Shaping a nanobody against a DUF1127 protein

The target is a DUF1127 domain-containing protein from Hyphomicrobiales.

Target sequence: MRDYALHRAEASEATGSLALLWTVIRNWRARRAVARLDALDDFLLHDIGVTRTEVRWAAGLPLTVNAALELEEQATRRRRRGQ

Starting nanobody, numbered sequentially along the chain: QVQLQESGGGLVMTGGSLRLSCAVSGRTLDDYIMAWFRQAPGKEREFVSGMPWSGGDTYSADSVKDRFTISRDKTKNTVYLQMNSLKPEDTAVYYCAAIEVDPDDEFDPDEVEIYWGQGTQVTVSS

Backbone model:
């Protein structure tokens, strides 16, 4: 394991010649992870705090955004509005 | 292993267009991100455009996003970079890159391996 906290911090920010590549990879991975949630039944989706509509919306987001973070933010906004 | 060979570079006038090709050989690319980078003399190699091999949308650096388009043809195992409205600042060696992204491991940029082609020169004259 050769992970340094500084290198991880740099990789999570848009810095350096490879920063955009790291962003593409992170966002692609996040979108794939969100898409896998569509396989859960409605009861399990409710249990983790998201709707199937939100999951499908987030799974279609562009590579310019982190779909997992957008899903979490959308679900939080919905719950605060009284769900 | 993945082997990459760029072609299509050359001399072009400002405002012109050029299409780069990157032939990919070796293995199945289902879990790969394909990208173009460029390096001008005296400068660091910089990201230009990237896309998942599996398809979908693309991501490009702001300096080129309205002028350059990455694409791929699965039948020919080839990645392309269509370059339009070329400027002298686009003069560089252009490199194709392939990055395997293991879906089961946590992403760690310090551990990723990037496969590079040999590069193709693009020169944009006034």
């Amino acid at each position: 394991m050769r992970d340094y906290a500084l290198h991880r911090a740099e990789a999570s920010e848009a810095t350096g010649s490879l920063a955009l590549l790291w962003t593409v990879i992170r966002n692609w991975r996040a979108r794939r992870a969100v898409a896998r949630l569509d396989a859960l039944d409605d009861f399990l989706l409710h249990d983790i705090g998201v709707t199937r509509t939100e999951v499908r919306w987030a799974a279609g987001l562009p590579l310019t955004v982190n779909a997992a973070l957008e899903l979490e933010e959308q679900a939080t906004r919905r719950r605060r509005r009284g769900q | 292993q993945v082997q990459l060979q760029e072609s299509g570079g050359g001399l072009v006038m400002t405002g012109g267009s050029l299409r780069l090709s990157c032939a990919v050989s070796g293995r199945t690319l289902d879990d790969y991100i394909m990208a173009w980078f460029r390096q001008a003399p005296g400068k660091e190699r910089e990201f230009v455009s990237g896309m998942p091999w599996s398809g979908g949308d693309t991501y490009s650096a702001d300096s080129v996003k309205d002028r350059f388009t990455i694409s791929r043809d699965k039948t020919k195992n080839t990645v392309y970079l269509q370059m339009n409205s070329l400027k002298p600042e686009d003069t560089a060696v252009y490199y194709c890159a392939a990055i395997e992204v293991d879906p089961d491991d946590e992403f760690d940029p310090d551990e990723v391996e990037i496969y590079w082609g040999q590069g193709t020169q693009v020169t944009v004259s006034s």

All structures and effects described here are predictions from modelling, and none has been checked by experiment.

What does p.Ile33Ala do in CDR1? In the starting design, our first template, Ile33 packs against the target's Val24 and Trp28. With alanine, computed binding goes down. The shorter side chain reaches only Trp28, and although a few contacts form elsewhere, the binder's Pro52 and Asp57 let go of the target's Leu63. Isoleucine's bulk probably helps seat the nanobody on this hydrophobic stretch of helix.

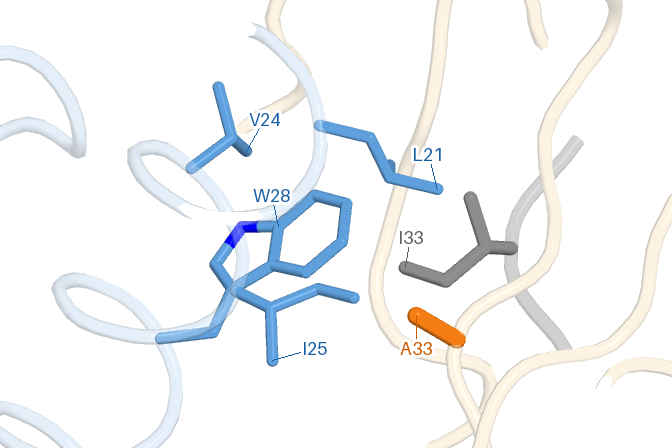
The p.Ile33Ala replacement, with the old side chain in gray, the new one in orange and target residues Leu21, Val24, Ile25 and Trp28 in blue. Throughout, dashed lines are the polar contacts of just the one model drawn; some don't hold up in repeat predictions, and the text doesn't count them.

How about p.Asp108Thr, at a CDR3 residue with no lasting target contact? Computed binding drops sharply, and the mutant has no reliable docked position. The contacts do not explain this, though the aspartate might support the loop's shape or complement the arginine-rich target from a distance.

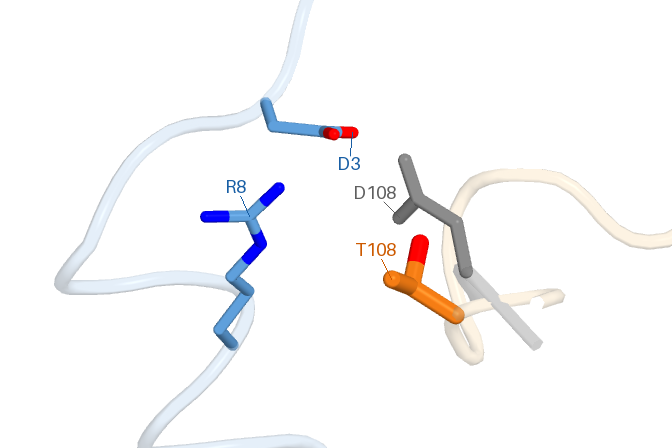
The p.Asp108Thr mutant laid onto the template's pose, with target residues Asp3 and Arg8.

In CDR2, Thr58 only grazes the target's Leu63, so what comes of p.Thr58Val? Computed binding falls. Valine makes no steady contact, the neighboring Tyr59 loses the target's Thr23 and Leu63, and the binder's Ile33 loses the target's Val24. The cost seems indirect, though why so similar a shape disturbs these contacts is unclear.

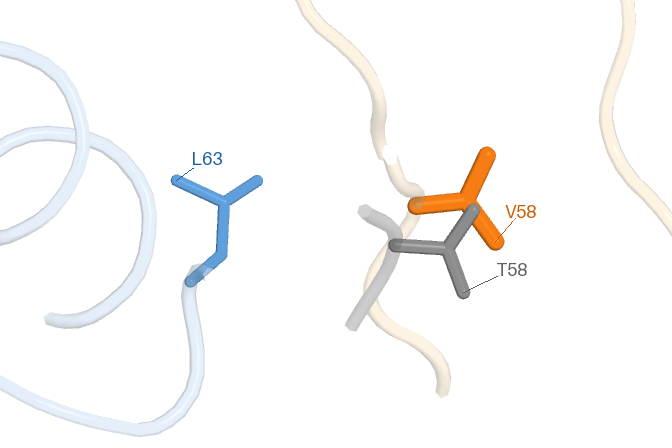
The p.Thr58Val replacement beside the target's Leu63.

What happens next door with p.Asp57Tyr? The binder's Asp57 forms a salt bridge with the target's Arg31, packs against its Pro62 and Leu63, and hydrogen-bonds to the Leu63 backbone. Computed binding goes down steeply, and the model cannot place the mutant with confidence. A large neutral ring cannot make the salt bridge and probably fits poorly between the target's helix and loop.

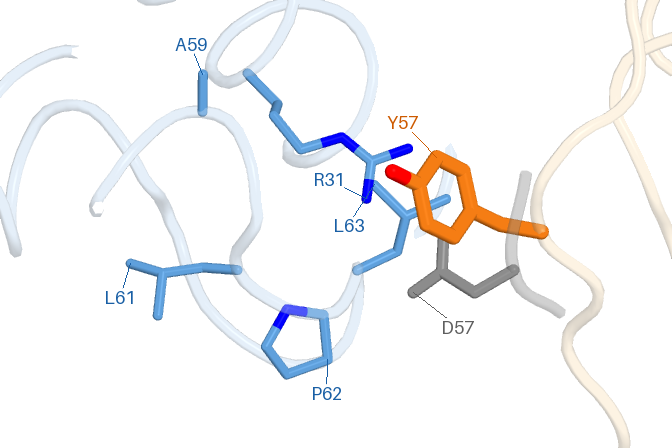
The p.Asp57Tyr replacement with target residues Arg31, Ala59, Leu61, Pro62 and Leu63.

Does p.Asp110Ser matter, given that this CDR3 aspartate has no steady partner on the target? Computed binding stays about level. Serine just brushes the target's His7, and the negative charge appears dispensable. The template keeps its aspartate.

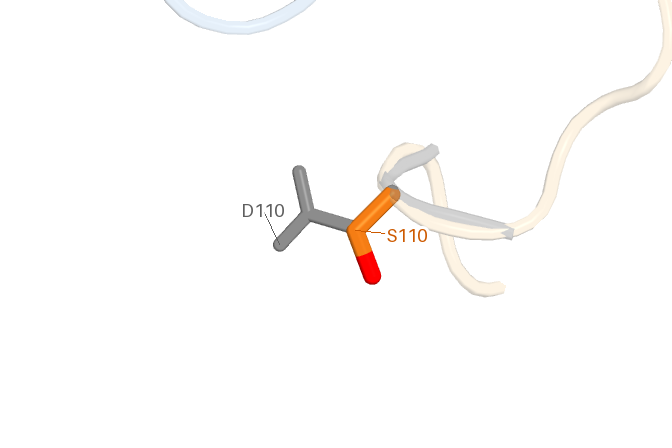
The p.Asp110Ser replacement, with the template laid onto the mutant's pose and no target residue near enough to draw.

And p.Asp110Tyr, at the same unengaged position? This time computed binding declines, with no dependable pose to inspect. Since serine is tolerated, the ring's bulk is a likelier cause than the missing charge.

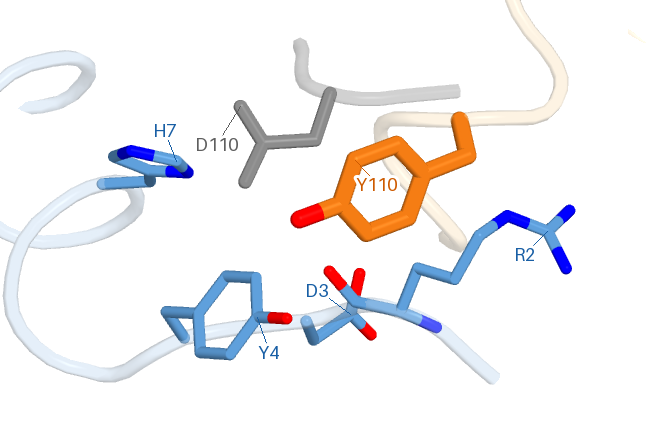
The p.Asp110Tyr mutant laid onto the template's pose, with target residues Arg2, Asp3, Tyr4 and His7.

What does p.Asp108Tyr make of the other aspartate that lacks a steady contact? Computed binding goes down. Tyrosine only skims the target's Arg29, and the nanobody shifts, gaining some contacts but losing packing on the target's Leu18, Thr23 and Val24. Two quite different replacements now fare worse here, which suggests that Asp108 itself contributes indirectly.

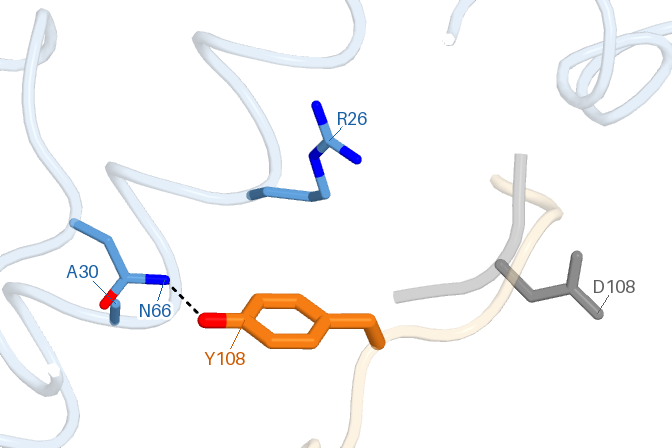
The p.Asp108Tyr replacement, with the template laid onto the mutant's pose and target residues Arg26, Ala30 and Asn66.

How does p.Tyr59Thr fare in CDR2? The tyrosine spans the target's helical Leu20, Thr23 and Val24 and its loop residues Leu63 and Thr64. The mutant's computed binding is lower. Threonine retains only Leu20 and Val24, and the binder's Ile33 slips off Val24. It apparently takes a long, broad side chain to cover both parts of the target.

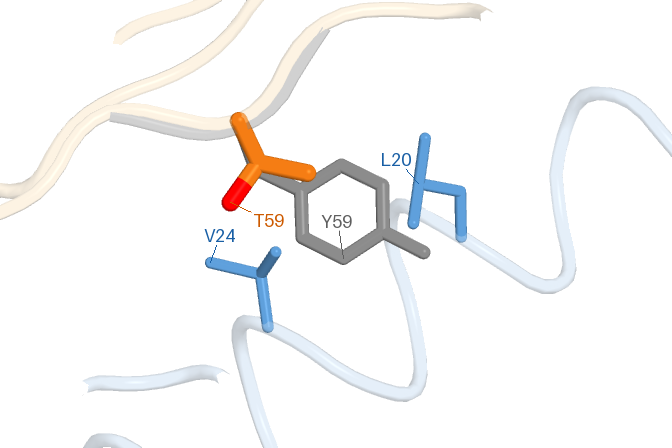
The p.Tyr59Thr replacement, with the template laid onto the mutant's pose and target residues Leu20 and Val24.

What follows from p.Gly55Asp, at a CDR2 glycine with no regular target contact? Computed binding goes up. The aspartate hydrogen-bonds to the target's Trp28 and forms a salt bridge with its Arg31, while the binder's Ile33 adds packing on the target's Ile25. A short acid probably suits this spot because an indole NH and a positive charge both lie within reach. This mutant becomes the template.

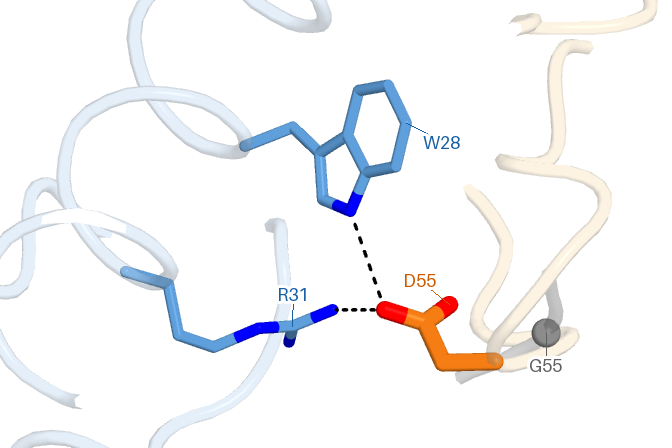
The p.Gly55Asp replacement with target residues Trp28 and Arg31.

What is the effect of p.Asp105Gly, where CDR3 makes a backbone hydrogen bond to the target's Arg29? There is little change in computed binding. Glycine keeps that bond, which likely needs no side chain, although the binder's Asp55 loses its hydrogen bond to the target's Trp28. The replacement is not carried forward.

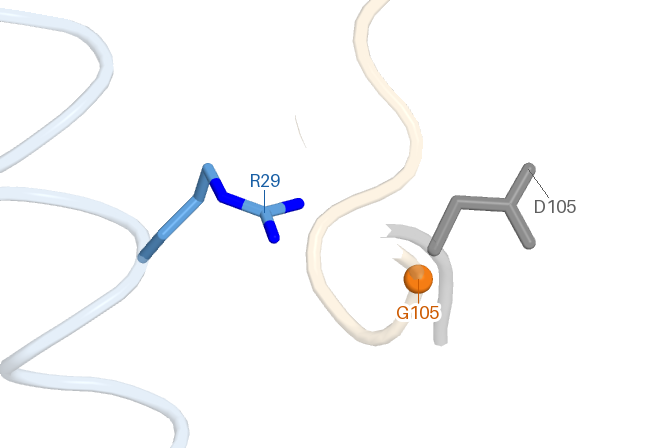
The p.Asp105Gly replacement beside the target's Arg29.

One residue along, Glu106 makes only glancing contact with the target's Arg29, so what does p.Glu106His do? Computed binding holds roughly steady. Histidine touches Arg29 just as lightly, suggesting that this glutamate's charge adds little. The template stays as it is.

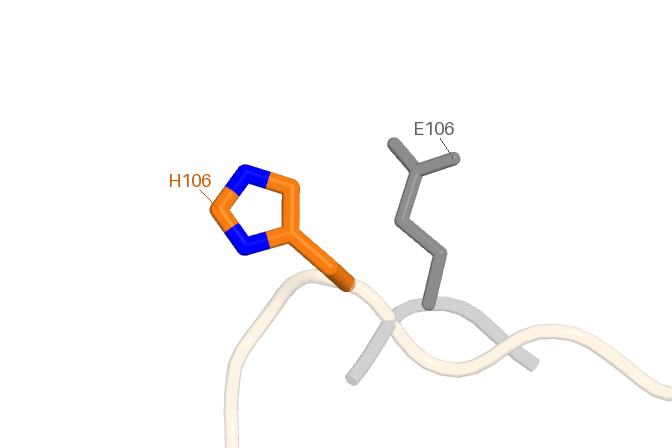
The p.Glu106His replacement, with the template laid onto the mutant's pose and no target residue in drawing range.

Back at the threonine that grazes the target's Leu63, how does p.Thr58Leu compare? Computed binding is essentially unchanged, and the template keeps Thr58. Leucine makes the same faint contact. The threonine hydroxyl therefore seems unnecessary, so its loss is unlikely to explain the valine result on the earlier template.

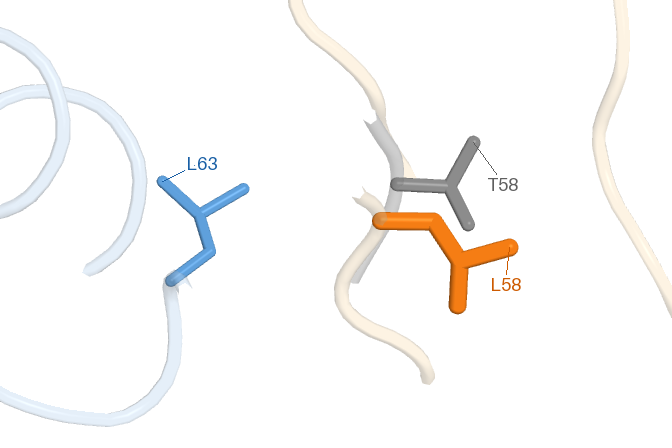
The p.Thr58Leu replacement beside the target's Leu63.

What about p.Ile33Phe, now that Ile33 rests on the target's Val24, Ile25 and Trp28? Down goes computed binding. The ring keeps all three and adds the target's Leu21, but the binder's Pro52 and Asp57 lose their hold on the target's Leu63, and Tyr59 loses the target's Thr23. Alanine costs those same contacts, so position 33 probably needs a middling size to keep CDR2 aligned.

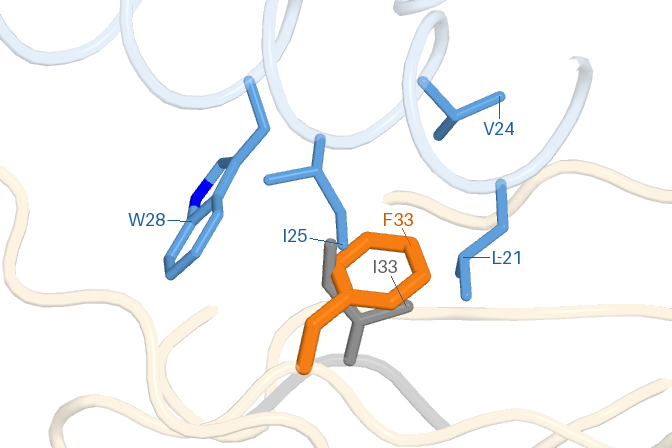
The p.Ile33Phe replacement with target residues Leu21, Val24, Ile25 and Trp28.

At the base of CDR3, Ile99 packs against the target's Leu21, so where does p.Ile99Val lead? Computed binding rises. Valine packs on the target's Ile25 instead, and the binder's Ile114 gains packing on the target's Leu18. Removing one methyl group may let the hydrophobic surfaces settle together more comfortably. The template now carries both Asp55 and Val99.

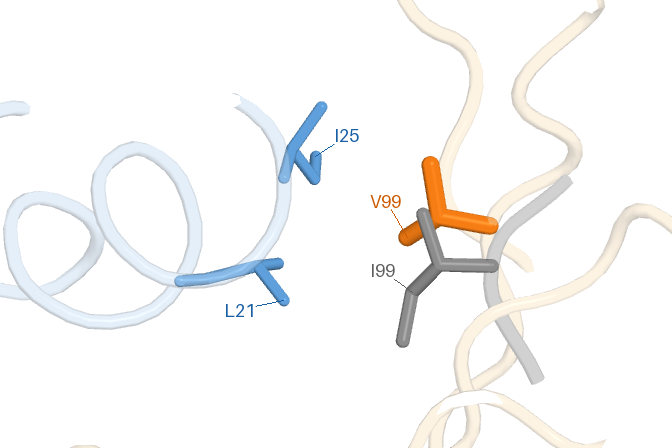
The p.Ile99Val replacement with target residues Leu21 and Ile25.

Does p.Asp105Glu alter anything at the backbone hydrogen bond to the target's Arg29? Computed binding hardly moves, so Asp105 stays. The bond persists and the longer acid finds no new partner. As with glycine, the main chain seems to do the work.

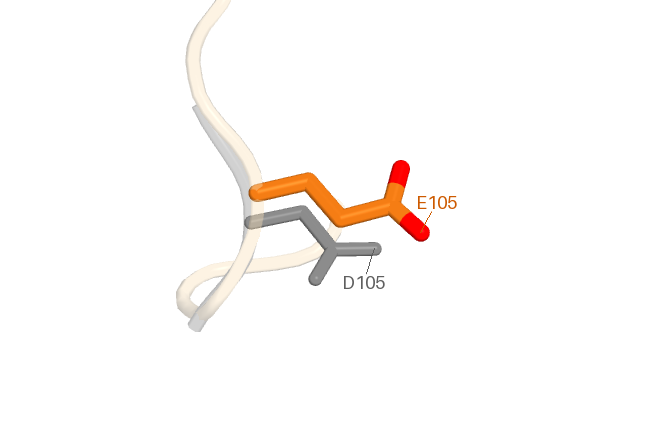
The p.Asp105Glu replacement, with no target residue close enough to show.

And what of p.Asp102Tyr, at another CDR3 residue with a backbone hydrogen bond to the target's Arg29? Computed binding remains much the same. Tyrosine preserves the bond, the binder's Asp104 takes over Asp105's link to Arg29, and its Phe107 loses the target's Arg26. The loop appears to adjust without net benefit, and the replacement is not kept.

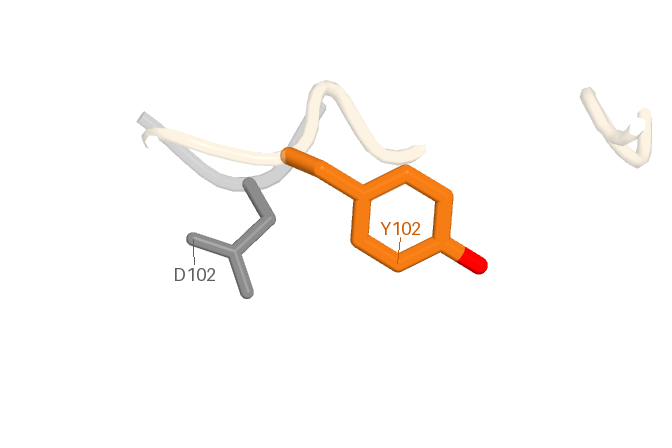
The p.Asp102Tyr replacement, with the template laid onto the mutant's pose and no target residue near enough to appear.

The best design overall is p.Gly55Asp + p.Ile99Val. Its computed binding is far above that of the starting nanobody, though the predicted interface is only moderately confident.

Final sequence: QVQLQESGGGLVMTGGSLRLSCAVSGRTLDDYIMAWFRQAPGKEREFVSGMPWSDGDTYSADSVKDRFTISRDKTKNTVYLQMNSLKPEDTAVYYCAAVEVDPDDEFDPDEVEIYWGQGTQVTVSS

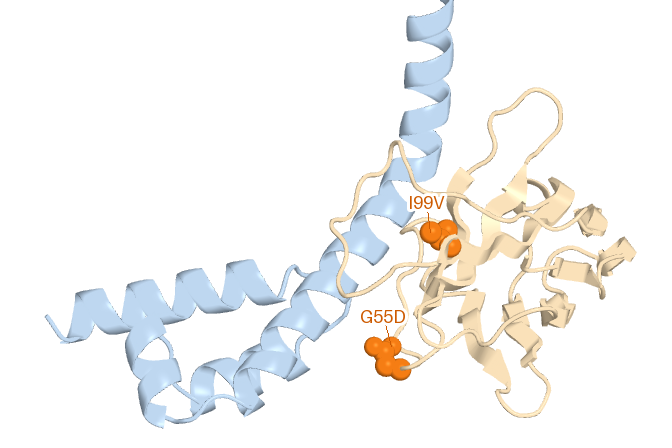
The final complex, with the target in pale blue, the nanobody in pale orange and the replaced side chains Asp55 and Val99 as orange spheres.

Against this target, the predictions favor closely fitted hydrophobic side chains along the helical face running from Leu18 to Trp28. That means a mid-sized isoleucine at binder position 33, a compact valine at 99 and a broad tyrosine at 59, which also reaches the target's Leu63 loop. The binder's framework residues Phe37 and Phe47 and its CDR3 residues Val101 and Phe107 cover more of this face, though none of them was varied.

Beside that surface, the predictions favor short acids at binder positions 55 and 57, both paired with the target's Arg31. In the final model, the binder's Asp31 and Asp104 also form salt bridges, with the target's Arg32 and Arg36 respectively. Binder positions 102 and 105 hold the target's Arg29 through backbone bonds and, like 106, tolerate the side chains tried.

The changes to avoid in the binder are alanine or phenylalanine at 33, threonine at 59, valine at 58, and tyrosine at 57 or 110. Asp108 is also best left alone, since both replacements there lower computed binding even though it has no steady contact with the target.